# Tuning a nanobody against a polyhydroxyalkanoic acid system protein

The target, a polyhydroxyalkanoic acid system protein from Pseudomonadales: MSSIRIEREHSLGLEAARGKAEAIAARLASDFGVSSQWAGDDLELSHSAANGRIQVEEDRVRIELKLGLMLAAMKAPIQAKIERSLEKALGQA

The starting nanobody: QVQLVESGGGLVQAGGSLRLSCAASGSILSRSPSGWYRQAPGKQRELVAAILPSGIIGYADSVKGRFTLSRDNAKNTVYLQMNSLKPEDTAVYYCNVAYRRQYWGQGTQVTVSS

Predicted complex (target, then binder):
Amino acid sequence: MSSIRIEREHSLGLEAARGKAEAIAARLASDFGVSSQWAGDDLELSHSAANGRIQVEEDRVRIELKLGLMLAAMKAPIQAKIERSLEKALGQA
Amino acid sequence: QVQLVESGGGLVQAGGSLRLSCAASGSILSRSPSGWYRQAPGKQRELVAAILPSGIIGYADSVKGRFTLSRDNAKNTVYLQMNSLKPEDTAVYYCNVAYRRQYWGQGTQVTVSS
């Protein structure tokens, strides 16, 4: 129903970007309670109120999160926090 | 198993106030999104307010400025302070915690007379 989709380019390369994805997932666990697990270069995000993934490529990172009803009401602040975390992780701050 | 015990509902005149409480078994509120839904007769259940582990709070537009959600992690309890109540706030209010699965309280009736 409600979805967050964010994409950012980077020049870190795959290995470094995977490390940044782990940092983002750790903040999401702390802020929202999600858990994460790697499946190839996708870091799968799980929660009873949301699910999604952080897809890592050589030159970009994509974040997709489908929000259940409870979290959909807070989509804007959730998306803003994820965008801020991604910008910091990719070195744009 | 997570158990949720709601209290604080009742009958109140328009313009009045009520405070709902939801006590959860175990220390789950600090790690799980939680909040309140309501369902009026013949209507679908709708979100009223929710709080994230981070402390971010969201409100339905219809209650912003009138309702305040808070959480006491030490008591494992969430509260909904409802002010300036209107007849359209009449509903059964349900506590919800999104942990490993969705847990629901039994519901507490709030009736606002004009």

The target site includes a helix end and loop around Asp31, Phe32 and Gly33, a strand and loop carrying His47 and Ser48, and a largely hydrophobic helical surface from Leu69 to Lys81. Numbering is sequential along each chain, with no antibody scheme.

Every structure and change in binding here is predicted; none is measured. Mutations are always in the nanobody, and each mutant is compared with its parent, the best design so far.

## 1. L52V + R100Q + R101V

Leu52, in CDR2, rests against the target's Phe32, Met74 and Ile78, while both CDR3 arginines only graze its Ser48. Is the target held more firmly after these mutations?

Result: Yes, more firmly in the prediction, and this mutant becomes the parent. Val52 keeps Phe32 and Met74 but loses Ile78, and the new CDR3 residues still graze Ser48. Framework Tyr37 loses a hydrogen bond to the target's Met70 backbone. The contacts do not explain the gain.

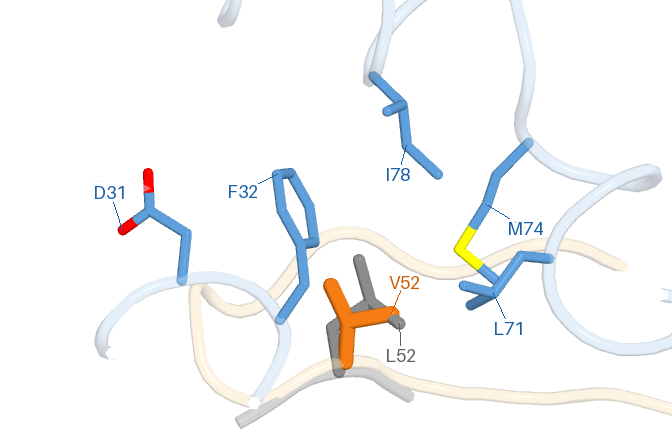
L52V near the target's Phe32, Met74 and Ile78, with the old side chain gray, the new one orange and target residues blue. These views use one predicted model apiece and draw its polar contacts as dashes; some don't hold up in repeat predictions, and the text doesn't count them.

## 2. V52L + V101R

Val52 touches the target's Phe32 and Met74, and Val101 skims its Ser48. What's the verdict on restoring both original residues?

Result: Unfavorable, with weaker predicted binding, so the parent stays. Leu52 regains Ile78 and adds the target's Leu71, while Arg101 remains peripheral. Wider contact is no guarantee of improvement, and at least one valine appears to help.

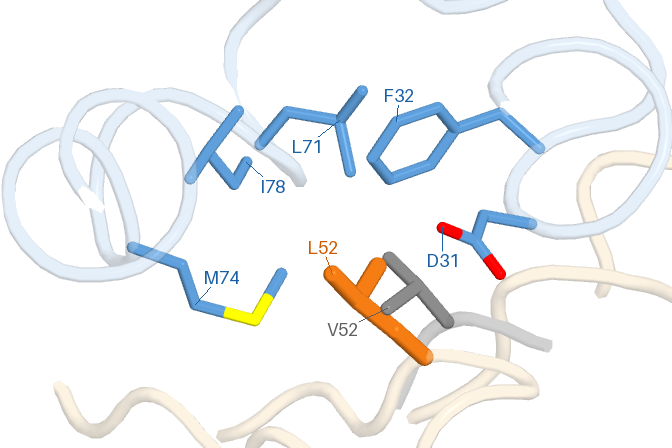
V52L near the target's Phe32, Leu71, Met74 and Ile78.

## 3. P53Y + S54Y + A98T

Pro53 lies against the target's Asp31 and Phe32. Ser54 touches Asp31 and shares a backbone hydrogen bond with it, while Ala98's backbone bonds to the target's His47. Would this mutant bind less well?

Result: Yes, far less well in the model, which finds no reliable pose. Two tyrosines may crowd the CDR2 turn, though Thr98 could also contribute.

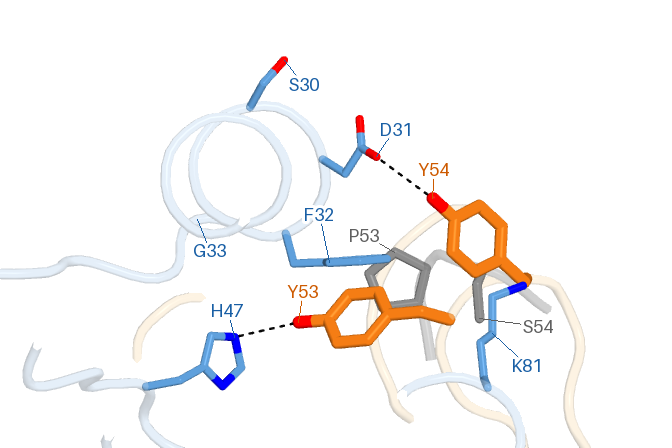
P53Y + S54Y near the target's Asp31 and Phe32.

## 4. P33N + S34T + Y99P

In CDR1, Pro33 contacts the target's His47 and Leu71, and Ser34 brushes its Met70. Tyr99's backbone bonds to the target's Ser48. Would binding be weaker or stronger?

Result: Stronger, by prediction, making this the new parent. Asn33 lies against His47 and hydrogen-bonds to it and to the target's Phe32 backbone. Thr34 still brushes Met70, and Pro99's backbone bonds to His47.

Elsewhere, Gln100 gains a bond to the target's Gly33 backbone, Tyr37 settles against Met70 and Ile56 reaches the target's Lys81, while Gln102 loses its bond to Ser48. The richer polar network plausibly helps, but no mutation can be credited alone.

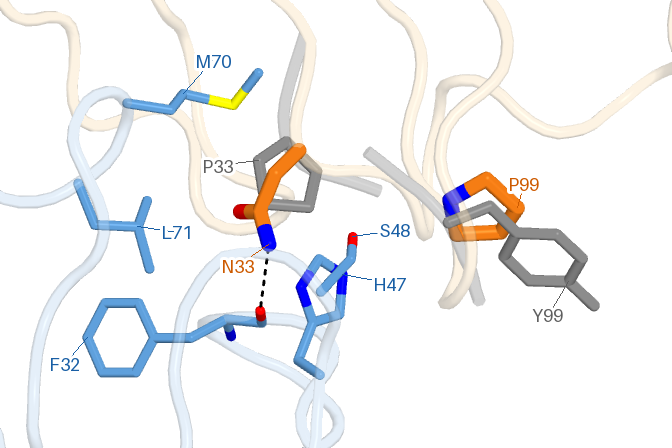
P33N + Y99P near the target's Phe32, His47 and Ser48.

## 5. T34L + I56V

Thr34 hardly meets the target's Met70, whereas Ile56, in CDR2, covers its Phe32, Met74, Pro77 and Lys81. What's the binding verdict?

Result: Unfavorable: much weaker predicted binding, without a dependable pose. Valine may leave the hydrophobic patch underfilled, or leucine may not fit at 34.

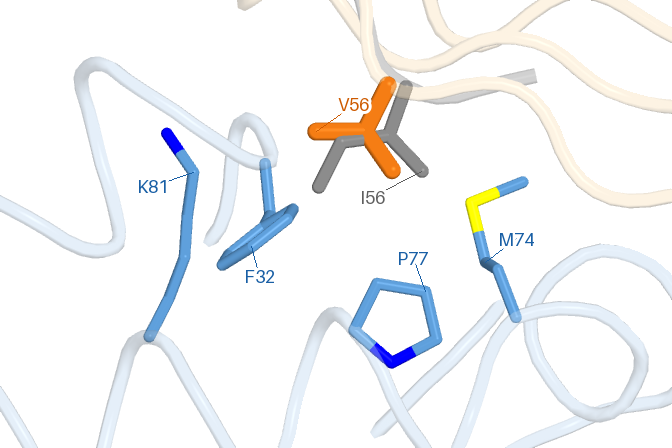
I56V near the target's Phe32, Met74, Pro77 and Lys81.

## 6. N33I + I56V + V101S

Asn33 bonds to the target's Phe32 and His47, Ile56 covers the patch around its Met74, and Val101 grazes its Ser48. Does this mutant hold on more firmly?

Result: No, far less firmly in the prediction, and its placement is uncertain. Isoleucine's side chain cannot form asparagine's hydrogen bonds, which may compound the shortening at 56.

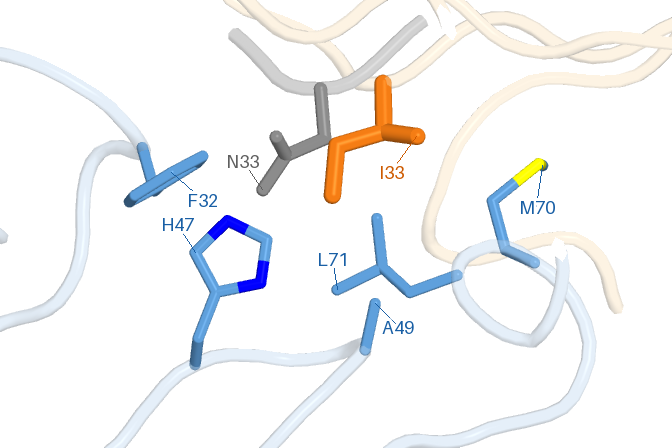
N33I near the target's Phe32 and His47.

## 7. P53I + S54K + I56A

Pro53 and Ser54 meet the target's Asp31, while Pro53 and Ile56 both touch its Phe32. What's the verdict on changing all three?

Result: Unfavorable, with far weaker modelled binding. Ile53 keeps only Phe32, Lys54 touches the target's Ser30 and Asp31 without the backbone bond, and Ala56 scarcely reaches its Met74. New Met70 contacts from the nanobody's Tyr37 and Ala98 apparently cannot offset a loosened CDR2.

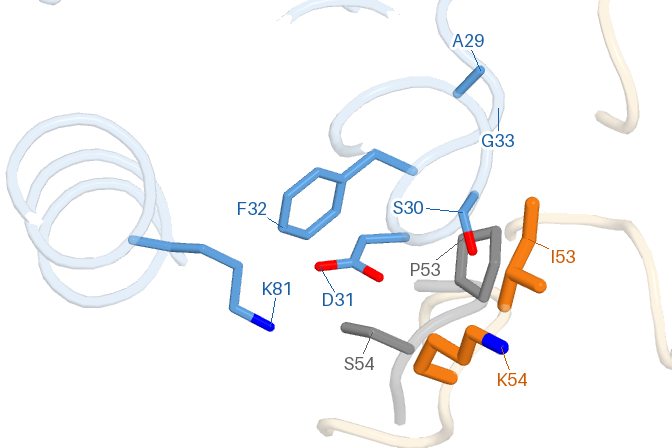
P53I + S54K near the target's Ser30, Asp31 and Phe32.

## 8. N33P + V52L + S54A

Asn33 bonds to the target's Phe32 and His47, Val52 touches its Phe32 and Met74, and Ser54 holds its Asp31. Would this mutant bind less well?

Result: Yes, much less well, as computed. Pro33 touches His47 and the target's Leu71 without hydrogen bonds, Leu52 spreads to Leu71 and Ile78, and Ala54 loses the backbone bond. The nanobody's Gln100 also loses its His47 contact and a bond to Ser48. The thinner polar network is a likely cause.

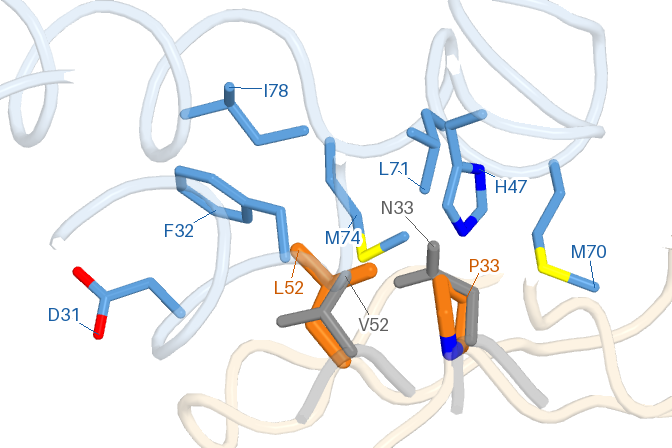
V52L + N33P near the target's Phe32, His47, Leu71 and Met74.

## 9. P53M + N96W + V101S

Pro53 sits against the target's Asp31 and Phe32, CDR3's Asn96 against its Met70, and Val101 just beside its Ser48. Would binding be weaker or stronger?

Result: Far weaker, the model suggests. Met53 trades Asp31 for the target's Gly33, Trp96 keeps Met70, and Ser101 stays marginal. The nanobody's Ala50 loses Met70, and Asn33 and Gln100 no longer nestle against His47. The larger side chains may shift the whole interface.

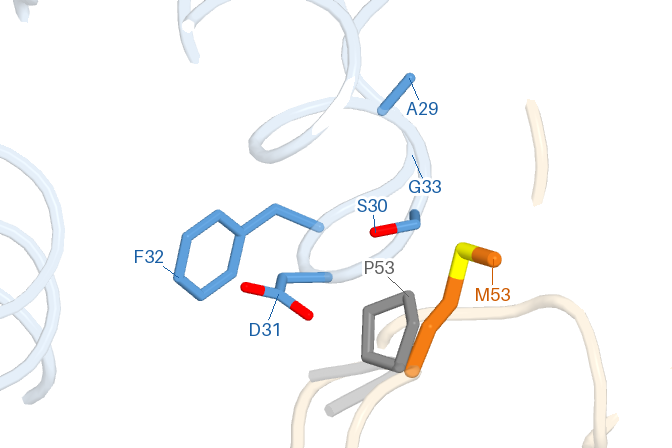
P53M near the target's Asp31, Phe32 and Gly33.

## 10. L29I + S54A

Leu29, in CDR1, has no lasting target contact. Ser54 touches the target's Asp31, and their backbones share a hydrogen bond. What's the binding verdict?

Result: Favorable: stronger predicted binding, so both mutations carry forward. Ile29 also makes no lasting contact, and Ile56 loses the target's Lys81. Ala54 keeps both Asp31 interactions, unlike in mutant 8, suggesting that the bond depends on the surrounding residues and needs no serine hydroxyl. The contacts leave the gain unexplained.

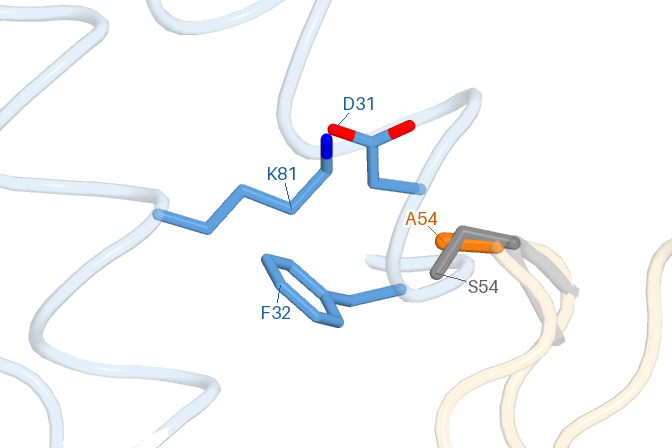
S54A near the target's Asp31, Phe32 and Lys81.

## 11. V52F + P53Q

Val52 and Pro53 share the target's Phe32, and also touch its Met74 and Asp31, respectively. Is the target bound more firmly with these replaced?

Result: No, much less firmly by prediction, with no convincing pose. Phenylalanine may be too bulky, and glutamine lacks proline's backbone constraint.

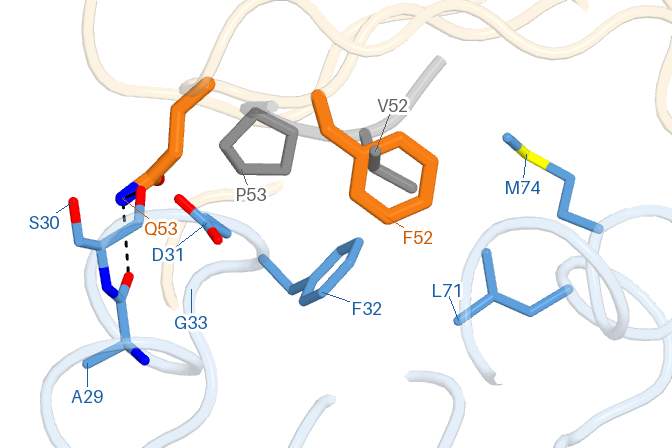
V52F + P53Q near the target's Asp31, Phe32 and Met74.

## 12. G35Y + I57N + Q100L

Gly35 and Ile57 just brush the target's Met70 and Met74, respectively. Gln100 rests on its His47 and bonds to its Gly33 and Ser48. What's the verdict?

Result: Unfavorable, with far weaker predicted binding and no settled pose. Leucine cannot supply the side-chain bond to Gly33, and tyrosine may not fit in glycine's place.

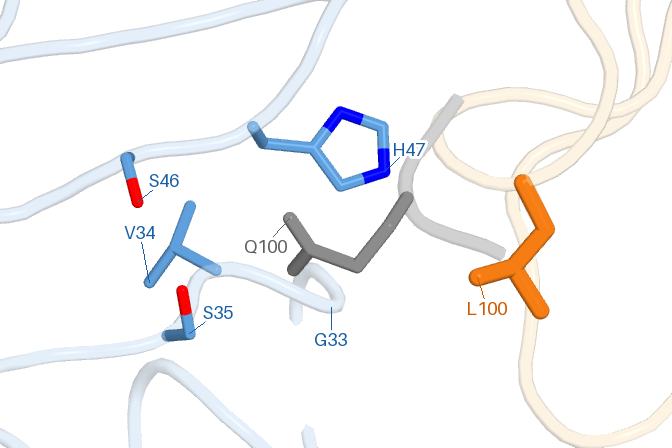
Q100L near the target's Gly33 and His47, with the mutant laid onto the parent's pose.

## 13. T34S + P53Y

Thr34 skims the target's Met70, and Pro53 contacts its Asp31 and Phe32. Would this mutant bind less well?

Result: Yes, far less well, and the model cannot place it reliably. Ser34 was tolerated in earlier parents, so suspicion falls mainly on Tyr53.

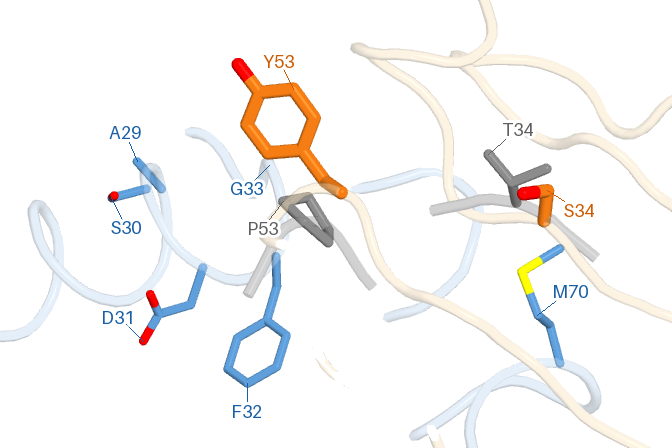
P53Y + T34S near the target's Asp31, Phe32 and Met70.

## 14. G35N + I56P

Gly35 lies at the edge of the target's Met70, and Ile56 now rests on its Met74 and Pro77. Would binding be weaker or stronger?

Result: Much weaker, as predicted, with no trustworthy pose. Proline could distort CDR2 and cover less of the helix, while asparagine may crowd position 35.

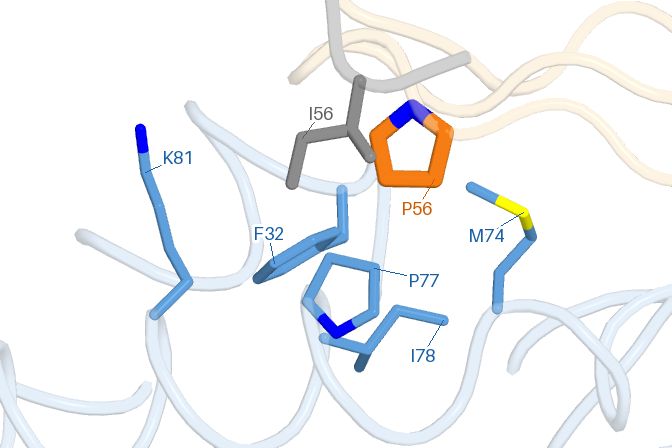
I56P near the target's Met74 and Pro77.

## 15. V52I + P53F + Q102A

Val52 and Pro53 flank the target's Phe32, and Gln102 leans on its Ser48. What's the binding verdict?

Result: Unfavorable: far weaker computed binding and an unresolved pose. Added bulk beside Phe32 is a plausible cause, though losing Gln102's contact may matter too.

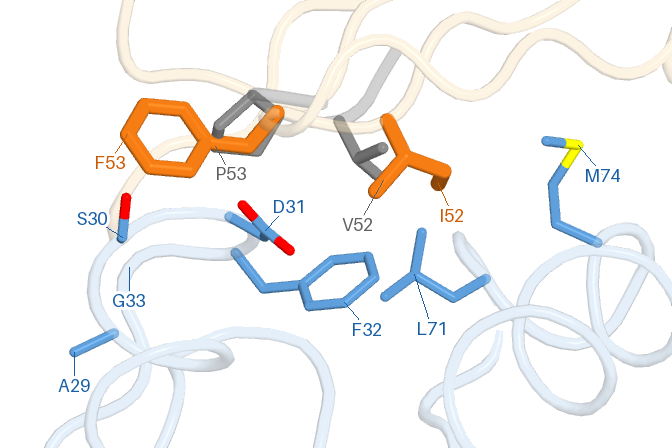
P53F + V52I near the target's Asp31, Phe32 and Met74.

## 16. N33D + A54G + P99G

Asn33 bonds to the target's Phe32 and His47, Ala54's backbone to its Asp31, and Pro99's backbone to its His47. Does this mutant grip more firmly?

Result: No, far less firmly in the prediction, which yields no clear pose. Aspartate lacks the amide that can donate to a backbone carbonyl, and two glycines may loosen the loops.

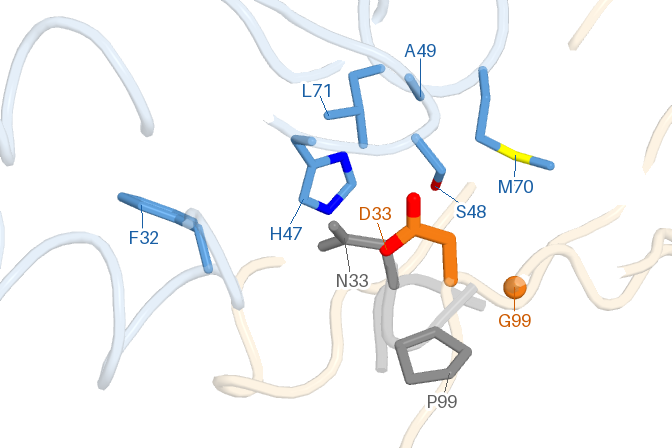
N33D + P99G near the target's Phe32, His47 and Ser48.

## 17. N33S + I56V + A98Y

Asn33 and Ala98's backbone both bond to the target's His47, while Ile56 touches its Met74 and Pro77. What's the verdict?

Result: Unfavorable, with much weaker predicted binding and no reliable placement. Serine may be too short to bridge His47 and the target's Phe32, valine too small, or tyrosine too large.

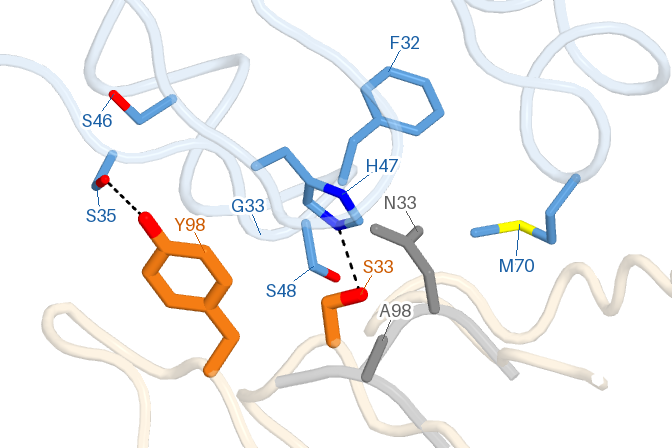
N33S + A98Y near the target's Phe32, His47 and Ser48.

## What this target wants

Mutant 10 is the best overall, with a confidently modelled interface and far stronger predicted binding than the start. It carries L29I + P33N + S34T + L52V + S54A + Y99P + R100Q + R101V.

Its sequence: QVQLVESGGGLVQAGGSLRLSCAASGSIISRSNTGWYRQAPGKQRELVAAIVPAGIIGYADSVKGRFTLSRDNAKNTVYLQMNSLKPEDTAVYYCNVAPQVQYWGQGTQVTVSS

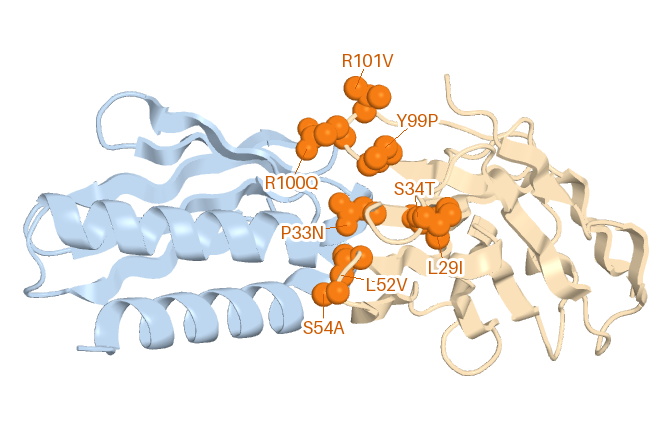
The final complex, with the target pale blue, the nanobody pale orange and side chains that differ from the start as orange spheres.

The predictions favor a compact, hydrophobic CDR2: Val52, Pro53 and Ala54 fit around the target's Asp31 and Phe32, and Ile56 covers its Met74 and Pro77. The nanobody's Tyr37, Leu47, Ala50 and Asn96 surround the target's Met70.

On the polar side, they favor neutral amides at 33 and 100, bonding to the target's Phe32, Gly33 and His47. The nanobody's backbone from Ala98 through Gln100 secures the target's His47 and Ser48.

They disfavor replacing Pro53, Asn33 or Ile56, and adding bulk at 35, 52 or 98. Because mutations always came in groups, these preferences are inferences, best supported where different combinations repeat the pattern.